Designing an antibody Fv against a Microviridae nonstructural protein

An arginine stands out from a helix of the target, a nonstructural protein from Microviridae, and the starting antibody surrounds it with acidic and aromatic side chains. Every structure and outcome here is a computed prediction, not a laboratory measurement.

Target: MKLILFSVRDEKVEAFLPLIQARARGEATRMFVQACTTADHQFAKAAGDYTLYELGVFDDVSGQVVSNSEPLRIMNGFEALEASKA

Starting design: VH: QVQLQESGPGLVKPSETLSLTCTVSGYSKIALDFWGWIRQPPGKGLEWIGSIFGHRFTYYNPSLKTRVTISVDTSKNQFSLKLSSVTAADTAVYYCARLEYLSGPLRPGGESVLDIWGQGTMVTVSS VL: QSALTQPPSASGSPGQSVTISCTGTSSDVGDYDYVSWYQQHPGKAPKLMIYEVSERLSGVPDRFSGSKSGNTASLTVSGLQAEDEADYYCSSHDMDDVTVFGGGTKLTVL

Predicted starting complex, target first:
């Protein structure tokens, strides 16, 4: 089975947070947007400091990781807030 | 309990735009979930049309993509389908549904499934 | 674009077992456990029965089971009952959230 690898970059610290695995890109999108809109969540406190990236694919049969040539930017936390506006 | 109900005209003329609305009840944060449209021509199989998360993240069937728009209206707790330039081939029962990610135990992510469906509404394309 | 292939019909007598196949490709069935099964009675909306190849939703009888081998997923209905007469659809999706249904199988209980 192939899993997509994501990470949220903390733009203030200039570092990527721990890896996130998802089976589809929409799953990671929802998770990031929900984190940015949940009042007590770290991302919600300063949404503009966090950016979701796609990093590559992990195949759990072969054990292989295929990285993107560079992290693929998906969205910043401000874009997440705009996309989920009530 | 979350419930979905389709509404819109049952008859649409060829070359016009089919427009349907799904009203979501028992749920208040519709911009934080995935919603989808599926159709079924009479006596035929299911065809996924597309889905939307929030106001902007749309996922469309490639065969329909140039004619489909799905949108959300959070003030009315509704999401909608527009299908342009319809022909007789677009005659079908149209369903709205909630898309969820479900996972078995010990799995690091979910499968995209349609776990709650509306009752369906028949749309006929005829002169 | 991938399509999921199902037999158009299947049949069995009450108490027997029937297996419905769903054949796709490595990119929708083979490499991913993204196979779900829906039951549809005449005039009704489809109902999700099985997800992740073999996981039954709460309230789905044990006589419904799912499996996968290579690019083919299977729904097995054992101990056939009259109410099992319905159309059955497999579904899969890709990493881009593009969803595909099989053509459907009409199950007749003889």
């Amino acid at each position: 089975m192939k899993l997509i690898l994501f990470s949220v970059r903390d733009e203030k610290v200039e570092a990527f947070l721990p890896l996130i695995q998802a089976r589809a890109r929409g799953e990671a999108t929802r998770m990031f947007v929900q984190a940015c809109t949940t009042a007590d969540h770290q991302f919600a406190k300063a949404a503009g400091d966090y950016t979701l990236y796609e990093l590559g694919v992990f195949d759990d049969v072969s054990g292989q990781v295929v990285s993107n040539s560079e992290p693929l930017r998906i969205m910043n936390g401000f874009e997440a807030l705009e996309a989920s506006k009530a | 309990q979350v419930q979905l109900q389709e509404s819109g005209p049952g008859l649409v003329k060829p070359s016009e735009t089919l427009s349907l609305t799904c009203t979501v009840s028992g749920y208040s944060k519709i911009a934080l979930d995935f919603w989808g449209w599926i159709r079924q021509p009479p006596g035929k199989g299911l065809e996924w049309i597309g889905s939307i998360f929030g106001h902007r993240f749309t996922y469309y069937n490639p065969s329909l993509k140039t004619r489909v728009t799905i949108s959300v209206d959070t003030s009315k707790n509704q999401f909608s389908l527009k299908l342009s330039s319809v022909t007789a081939a677009d005659t079908a029962v149209y369903y709205c549904a909630r898309l969820e990610y479900l996972s078995g135990p010990l799995r690091p992510g979910g499968e995209s499934v349609l776990d709650i469906w509306g009752q369906g509404t028949m749309v006929t394309v005829s002169s | 674009q991938s399509a999921l292939t199902q037999p158009p019909s299947a049949s069995g007598s009450p108490g027997q077992s029937v297996t419905i196949s769903c054949t796709g490709t490595s990119s929708d069935v083979g490499d991913y456990d993204y196979v779900s099964w829906y039951q549809q009675h005449p005039g009704k909306a489809p109902k999700l029965m099985i997800y992740e190849v073999s996981e039954r939703l709460s309230g789905v009888p044990d006589r419904f089971s799912g499996s996968k081998s290579g690019n083919t997923a299977s729904l097995t209905v054992s101990g056939l009952q009259a109410e099992d007469e319905a159309d059955y659809y497999c579904s899969s999706h890709d990493m881009d959230d593009v969803t595909v249904f099989g053509g459907g199988t009409k199950l007749t209980v003889l």

HC and LC mark the binder's heavy and light chains, each numbered sequentially; residues without either label are the target's. Each step modifies the incumbent, the best design so far.

Problem: Does LC D97Y leave predicted binding better or worse than the starting design's?

Solution: Far worse, so it is dropped. The CDR-L3 aspartate hydrogen-bonds to the backbone of target G26, whereas the tyrosine variant cannot be placed reliably. A bulky ring may fit poorly at the start of this helix.

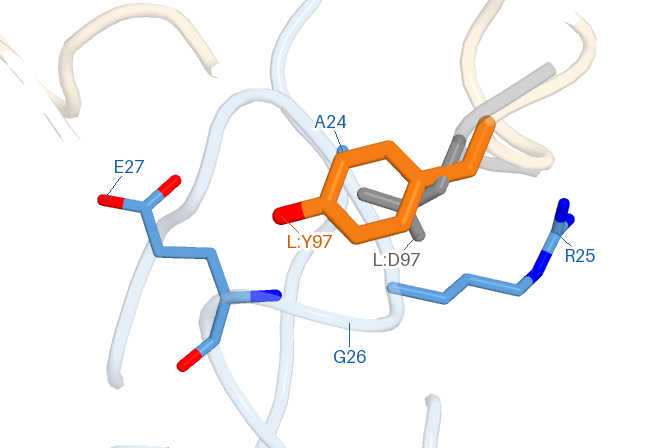
LC D97Y near target R25 and G26, with the old side chain gray, the new one orange and the target blue. Here and below, any dashes link polar atoms that lie close in one sampled model; some don't hold up in repeat predictions, and the text doesn't count them.

Problem: What happens to binding with HC F53L, HC P108V, HC G109E and LC D94V?

Solution: It is predicted to fall sharply, and the set is discarded. In the incumbent, HC F53 rests on target T29, R30 and V33, HC P108 touches L3, HC G109 makes a backbone hydrogen bond with R23, and LC D94 grazes A24. The variant yields no trustworthy complex, and no single substitution can be blamed.

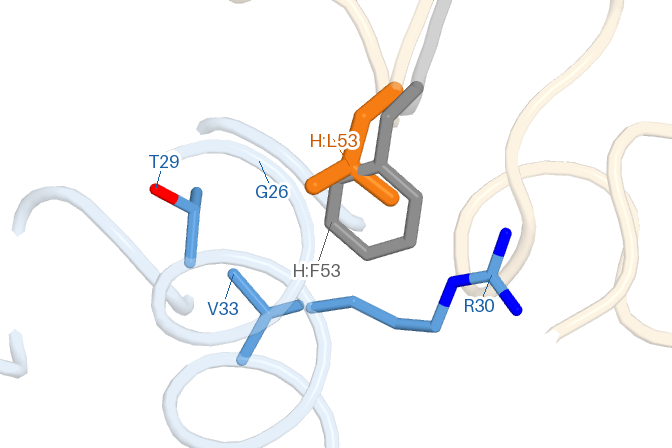
HC F53L near target T29, R30 and V33.

Problem: Should HC L106G go into affinity maturation?

Solution: Yes; it is expected to boost binding and joins the incumbent. Neither residue at this CDR-H3 position touches the target consistently, so contacts do not explain the gain. Glycine may let the loop bend more comfortably.

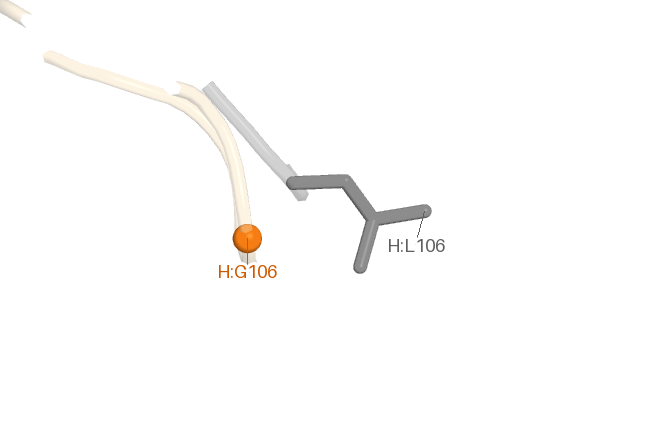
HC L106G, with no target residue near enough to draw.

Problem: Would HC A31P, HC R56L, HC P108E and LC S92Y hurt the binder's grip?

Solution: Yes, modelled binding weakens, and the incumbent stays. HC P31 loses alanine's contact with target S84, and HC E108 trades packing on L3 and Q21 for a backbone hydrogen bond with R23. HC L56 still meets A83, while LC 92 remains out of contact. HC F34 also leaves R30, so the cost could have several sources.

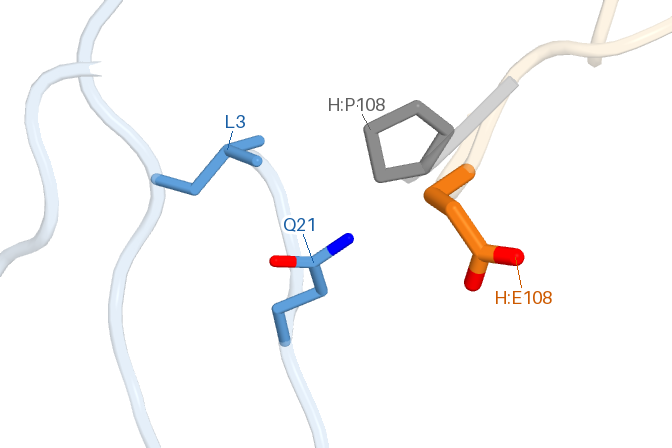
HC P108E near target L3 and Q21.

Problem: Would HC K29N hurt how the binder sticks?

Solution: No, it is predicted to help, and it is kept. The CDR-H1 lysine has no lasting contact, but asparagine hydrogen-bonds to the backbone of target S84 and lies against A86. A short amide seems well suited to the exposed backbone where this helix ends.

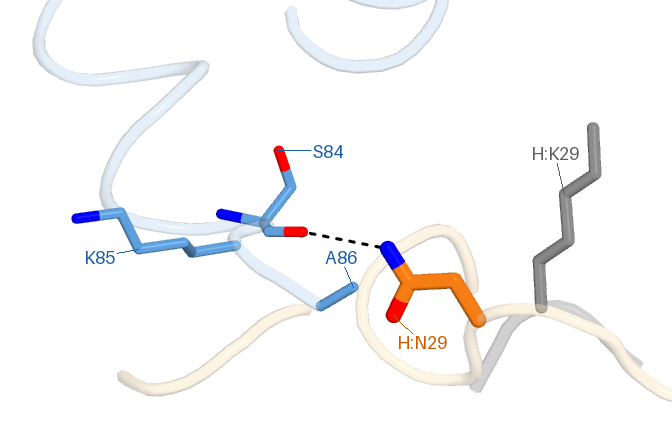
HC K29N beside target S84, K85 and A86.

Problem: Is binding better or worse with HC D33T, HC F53S, HC Y59F and LC Y34W?

Solution: Far worse in the prediction, so none is retained. The incumbent has HC D33 salt-bridged to target R30, HC F53 packed alongside, HC Y59 brushing G26 and T29, and LC Y34 against M1 and R23. The variant finds no dependable placement. Removing both a charge and a ring around R30 is a plausible cause, though not isolated.

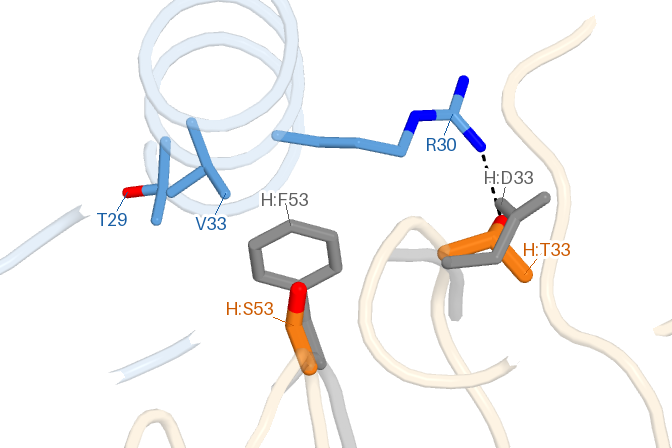
HC F53S and HC D33T near target T29, R30 and V33.

Problem: What happens if we go with LC M95R?

Solution: Computed binding gets much weaker, and methionine stays. Both CDR-L3 residues pack on target I4 and pair backbone to backbone with R25, so the contacts leave the drop unexplained. Added positive charge near target K2, R23 and R25 may be unfavorable in this incumbent.

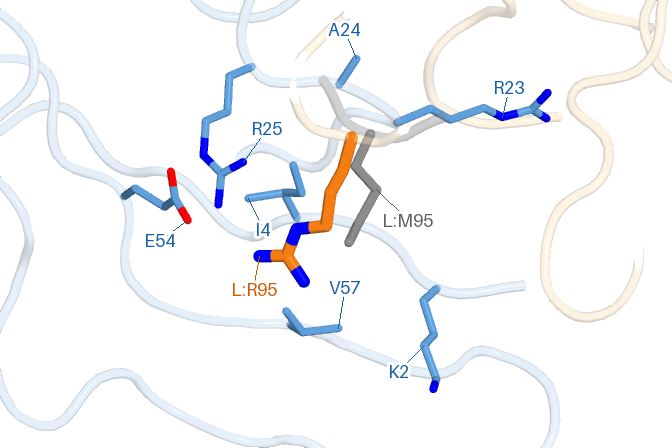
LC M95R near target K2, I4 and R25.

Problem: Should HC E111Q be taken forward?

Solution: It is optional; predicted binding is about equal, and the incumbent stands. The CDR-H3 glutamate has no regular partner and glutamine only skims target R23, suggesting that this charge matters little.

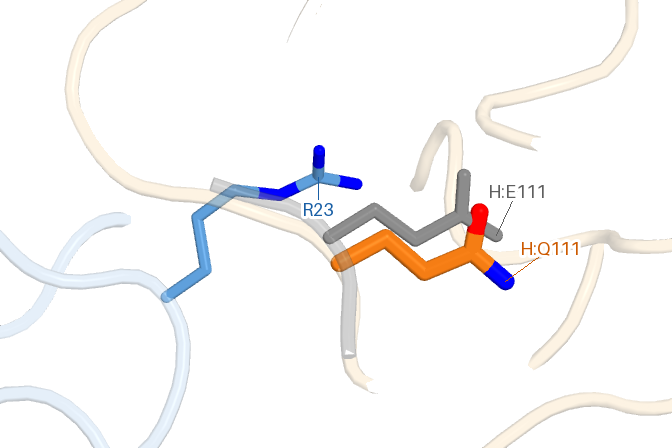
HC E111Q near target R23.

Problem: Would HC A31Q, HC G110D, LC Y34V and LC D97Q loosen the grip?

Solution: Yes, it is expected to weaken, and they are set aside. HC Q31 adds a hydrogen bond to the backbone of target S84, but HC N29 loses its hold on S84 and A86. HC D110 brings negative charge beside E27, a possible repulsion, and LC V34 gives up M1. LC Q97 keeps the G26 bond and adds contact with A24. Their separate effects are unknown.

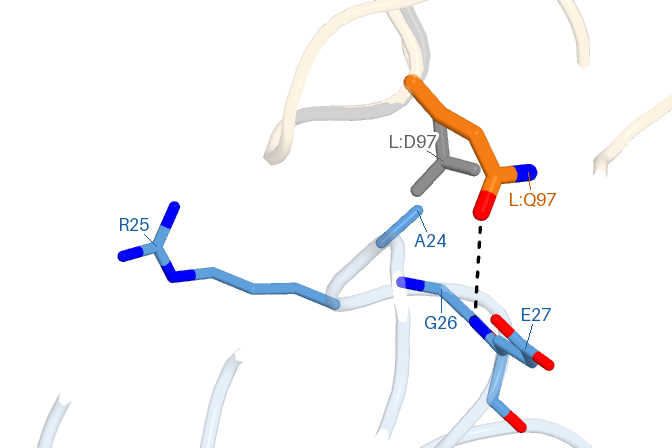
LC D97Q near target A24, R25 and G26.

Problem: Would HC Y101R hurt adhesion to the target?

Solution: Yes, it is predicted to hurt, so tyrosine remains. This CDR-H3 ring covers target G26, E27 and R30 and hydrogen-bonds to the E27 backbone. Arginine only leans on E27, without a salt bridge, and HC G110 loses its own bond there. A flat ring apparently suits this surface better than a flexible cation near R30.

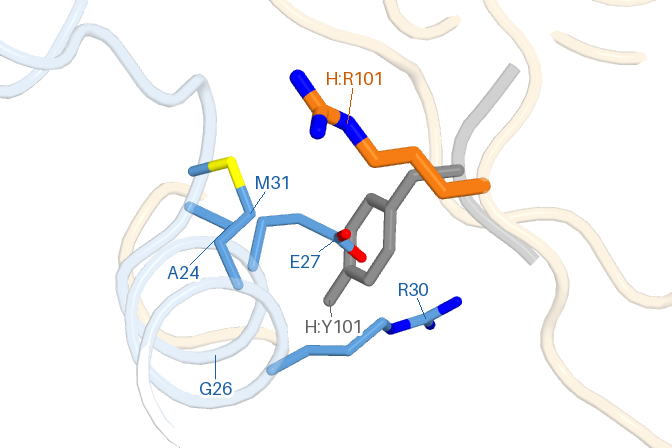
HC Y101R near target G26, E27 and R30.

Problem: Do HC D33Q, HC S103R, LC G30E and LC M95R leave binding better or worse?

Solution: Better, as modelled, and all enter the incumbent. Previously out of contact, HC 103 now forms a salt bridge with target E27, and LC 30 with K2. HC Q33 holds R30 by a hydrogen bond instead of a salt bridge, while LC 95 keeps its I4 and R25 contacts. Since LC M95R fares badly alone, its companions may offset it, perhaps through the new charge pairs, but none earns individual credit.

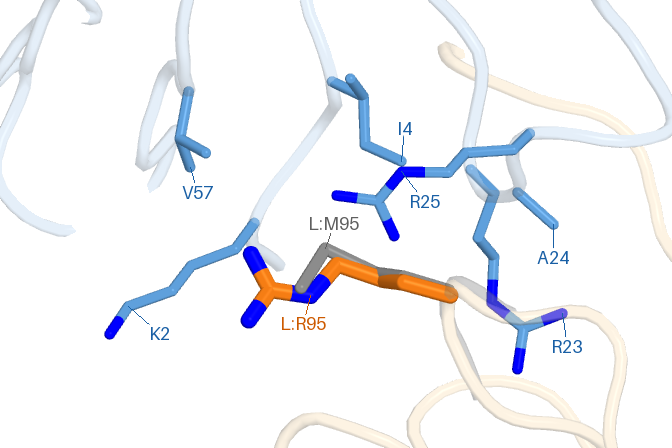
LC M95R near target K2, I4, R23 and R25.

Problem: What does HC F53H do to binding?

Solution: Predicted binding weakens, and phenylalanine is retained. Histidine keeps target R30 and V33 but loses T29. Elsewhere in CDR-H2, HC F57 also leaves T29 and HC H55 stops packing on S84. The smaller, more polar ring probably covers this helix face less well.

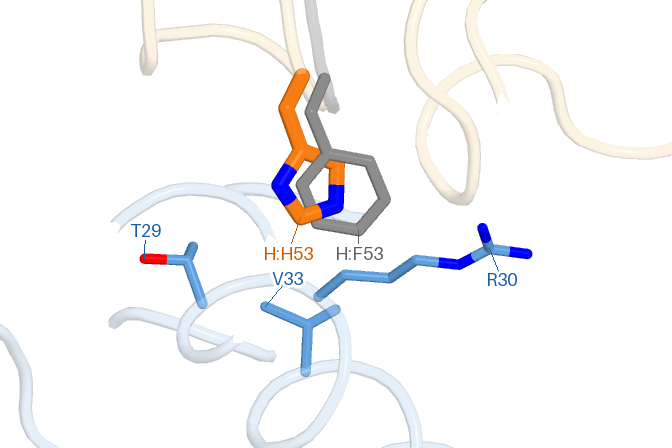
HC F53H against target T29, R30 and V33.

Problem: Should HC Y59V, HC G110Q, LC Y32S and LC R95G go forward?

Solution: No; they are expected to undermine binding severely. LC G95 preserves the backbone bond with target R25 but has no side chain to reach I4. HC V59 loses faint contacts with G26 and T29, HC Q110 presses on E27, and LC S32 newly brushes M1 and R23. Packing on T37, A83 and S84 also thins, so the damage may be shared.

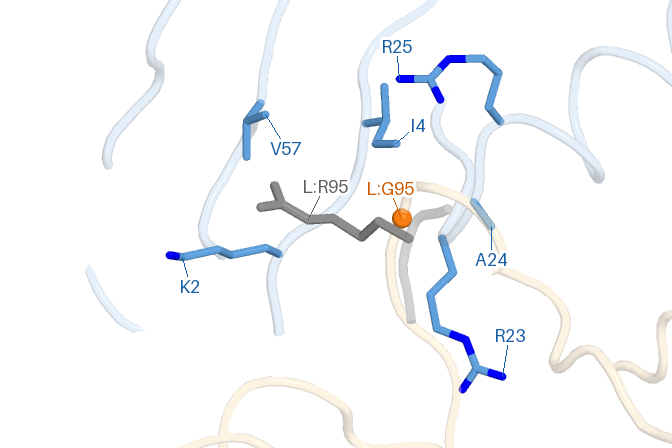
LC R95G near target I4 and R25.

Problem: Would HC A31Y, HC L99W, HC G109Y and LC E30D hurt the grip?

Solution: Yes, the modelled loss is large, and they are dropped. HC Y31 reaches target A86, while HC N29 loses both S84 and A86. HC Y109 packs on M1, L3 and R23 and hydrogen-bonds to Q21, where glycine makes only glancing contact. HC 99 still just grazes R30. The shorter LC D30 loses the K2 salt bridge and sits near acidic D59. The added contacts evidently do not compensate.

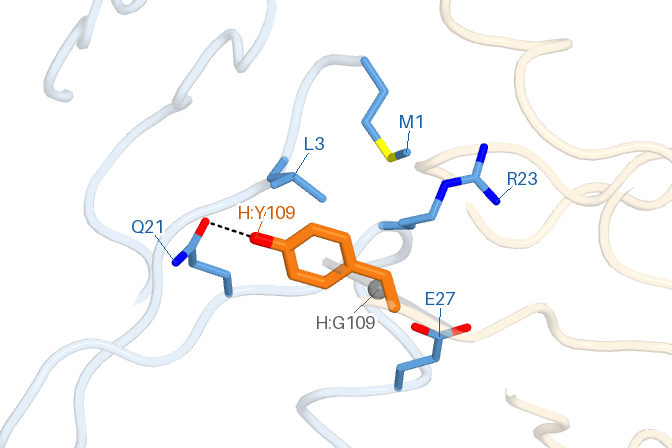
HC G109Y among target M1, L3, Q21 and R23.

Problem: Would HC G110Q by itself hurt how the binder sticks?

Solution: Yes, it is predicted to hurt, and glycine stays. The backbone hydrogen bond with target E27 survives, and glutamine adds packing there. As the earlier sets containing aspartate or glutamine here also rank lower, CDR-H3 may need glycine's compactness or flexibility.

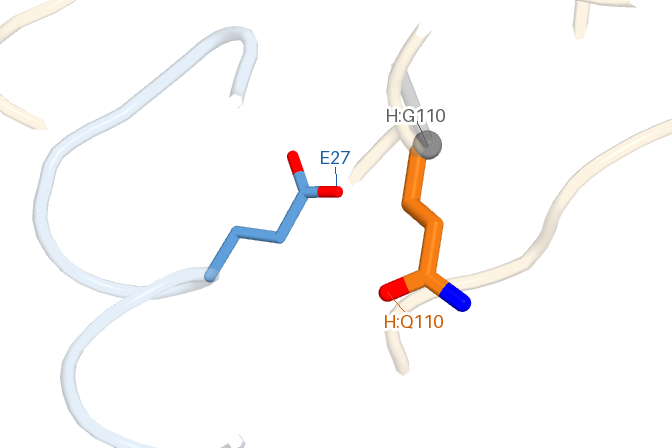
HC G110Q beside target E27.

The best design overall comes from step 11 and is predicted to bind far better than the start, with a confidently modelled interface. It carries HC K29N, HC D33Q, HC S103R, HC L106G, LC G30E and LC M95R.

Final design: VH: QVQLQESGPGLVKPSETLSLTCTVSGYSNIALQFWGWIRQPPGKGLEWIGSIFGHRFTYYNPSLKTRVTISVDTSKNQFSLKLSSVTAADTAVYYCARLEYLRGPGRPGGESVLDIWGQGTMVTVSS VL: QSALTQPPSASGSPGQSVTISCTGTSSDVEDYDYVSWYQQHPGKAPKLMIYEVSERLSGVPDRFSGSKSGNTASLTVSGLQAEDEADYYCSSHDRDDVTVFGGGTKLTVL

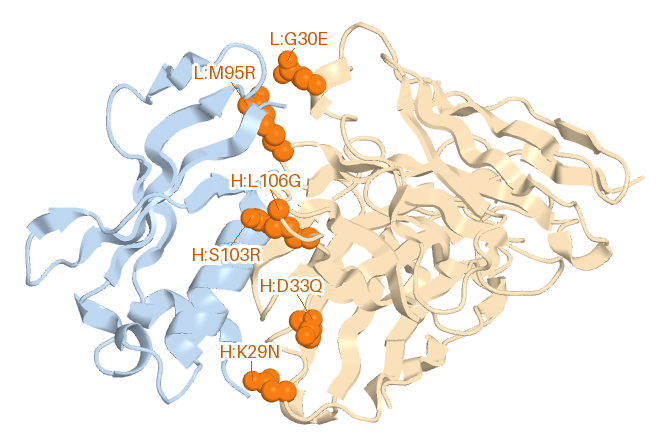
The final complex, with the target pale blue, the binder pale orange and side chains changed from the start as orange spheres.

The predictions favor a binder that covers the target helix from G26 to V33 with aromatic rings, notably HC F53 and HC Y101, and meets R30 with acidic or amide partners at HC 100 and HC 33. They favor a short amide at HC 29 for the S84 backbone, and glycine at HC 106 and HC 110. The best design also pairs HC R103 with E27, LC E30 with K2 and LC D96 with R25, though none of these is tested alone. LC 95 offers a long side chain to I4, and LC D97 holds the G26 backbone.

The predictions argue against tyrosine at LC 97, histidine at HC 53, arginine at HC 101, glutamine at HC 110, and arginine at LC 95 without its accompanying substitutions.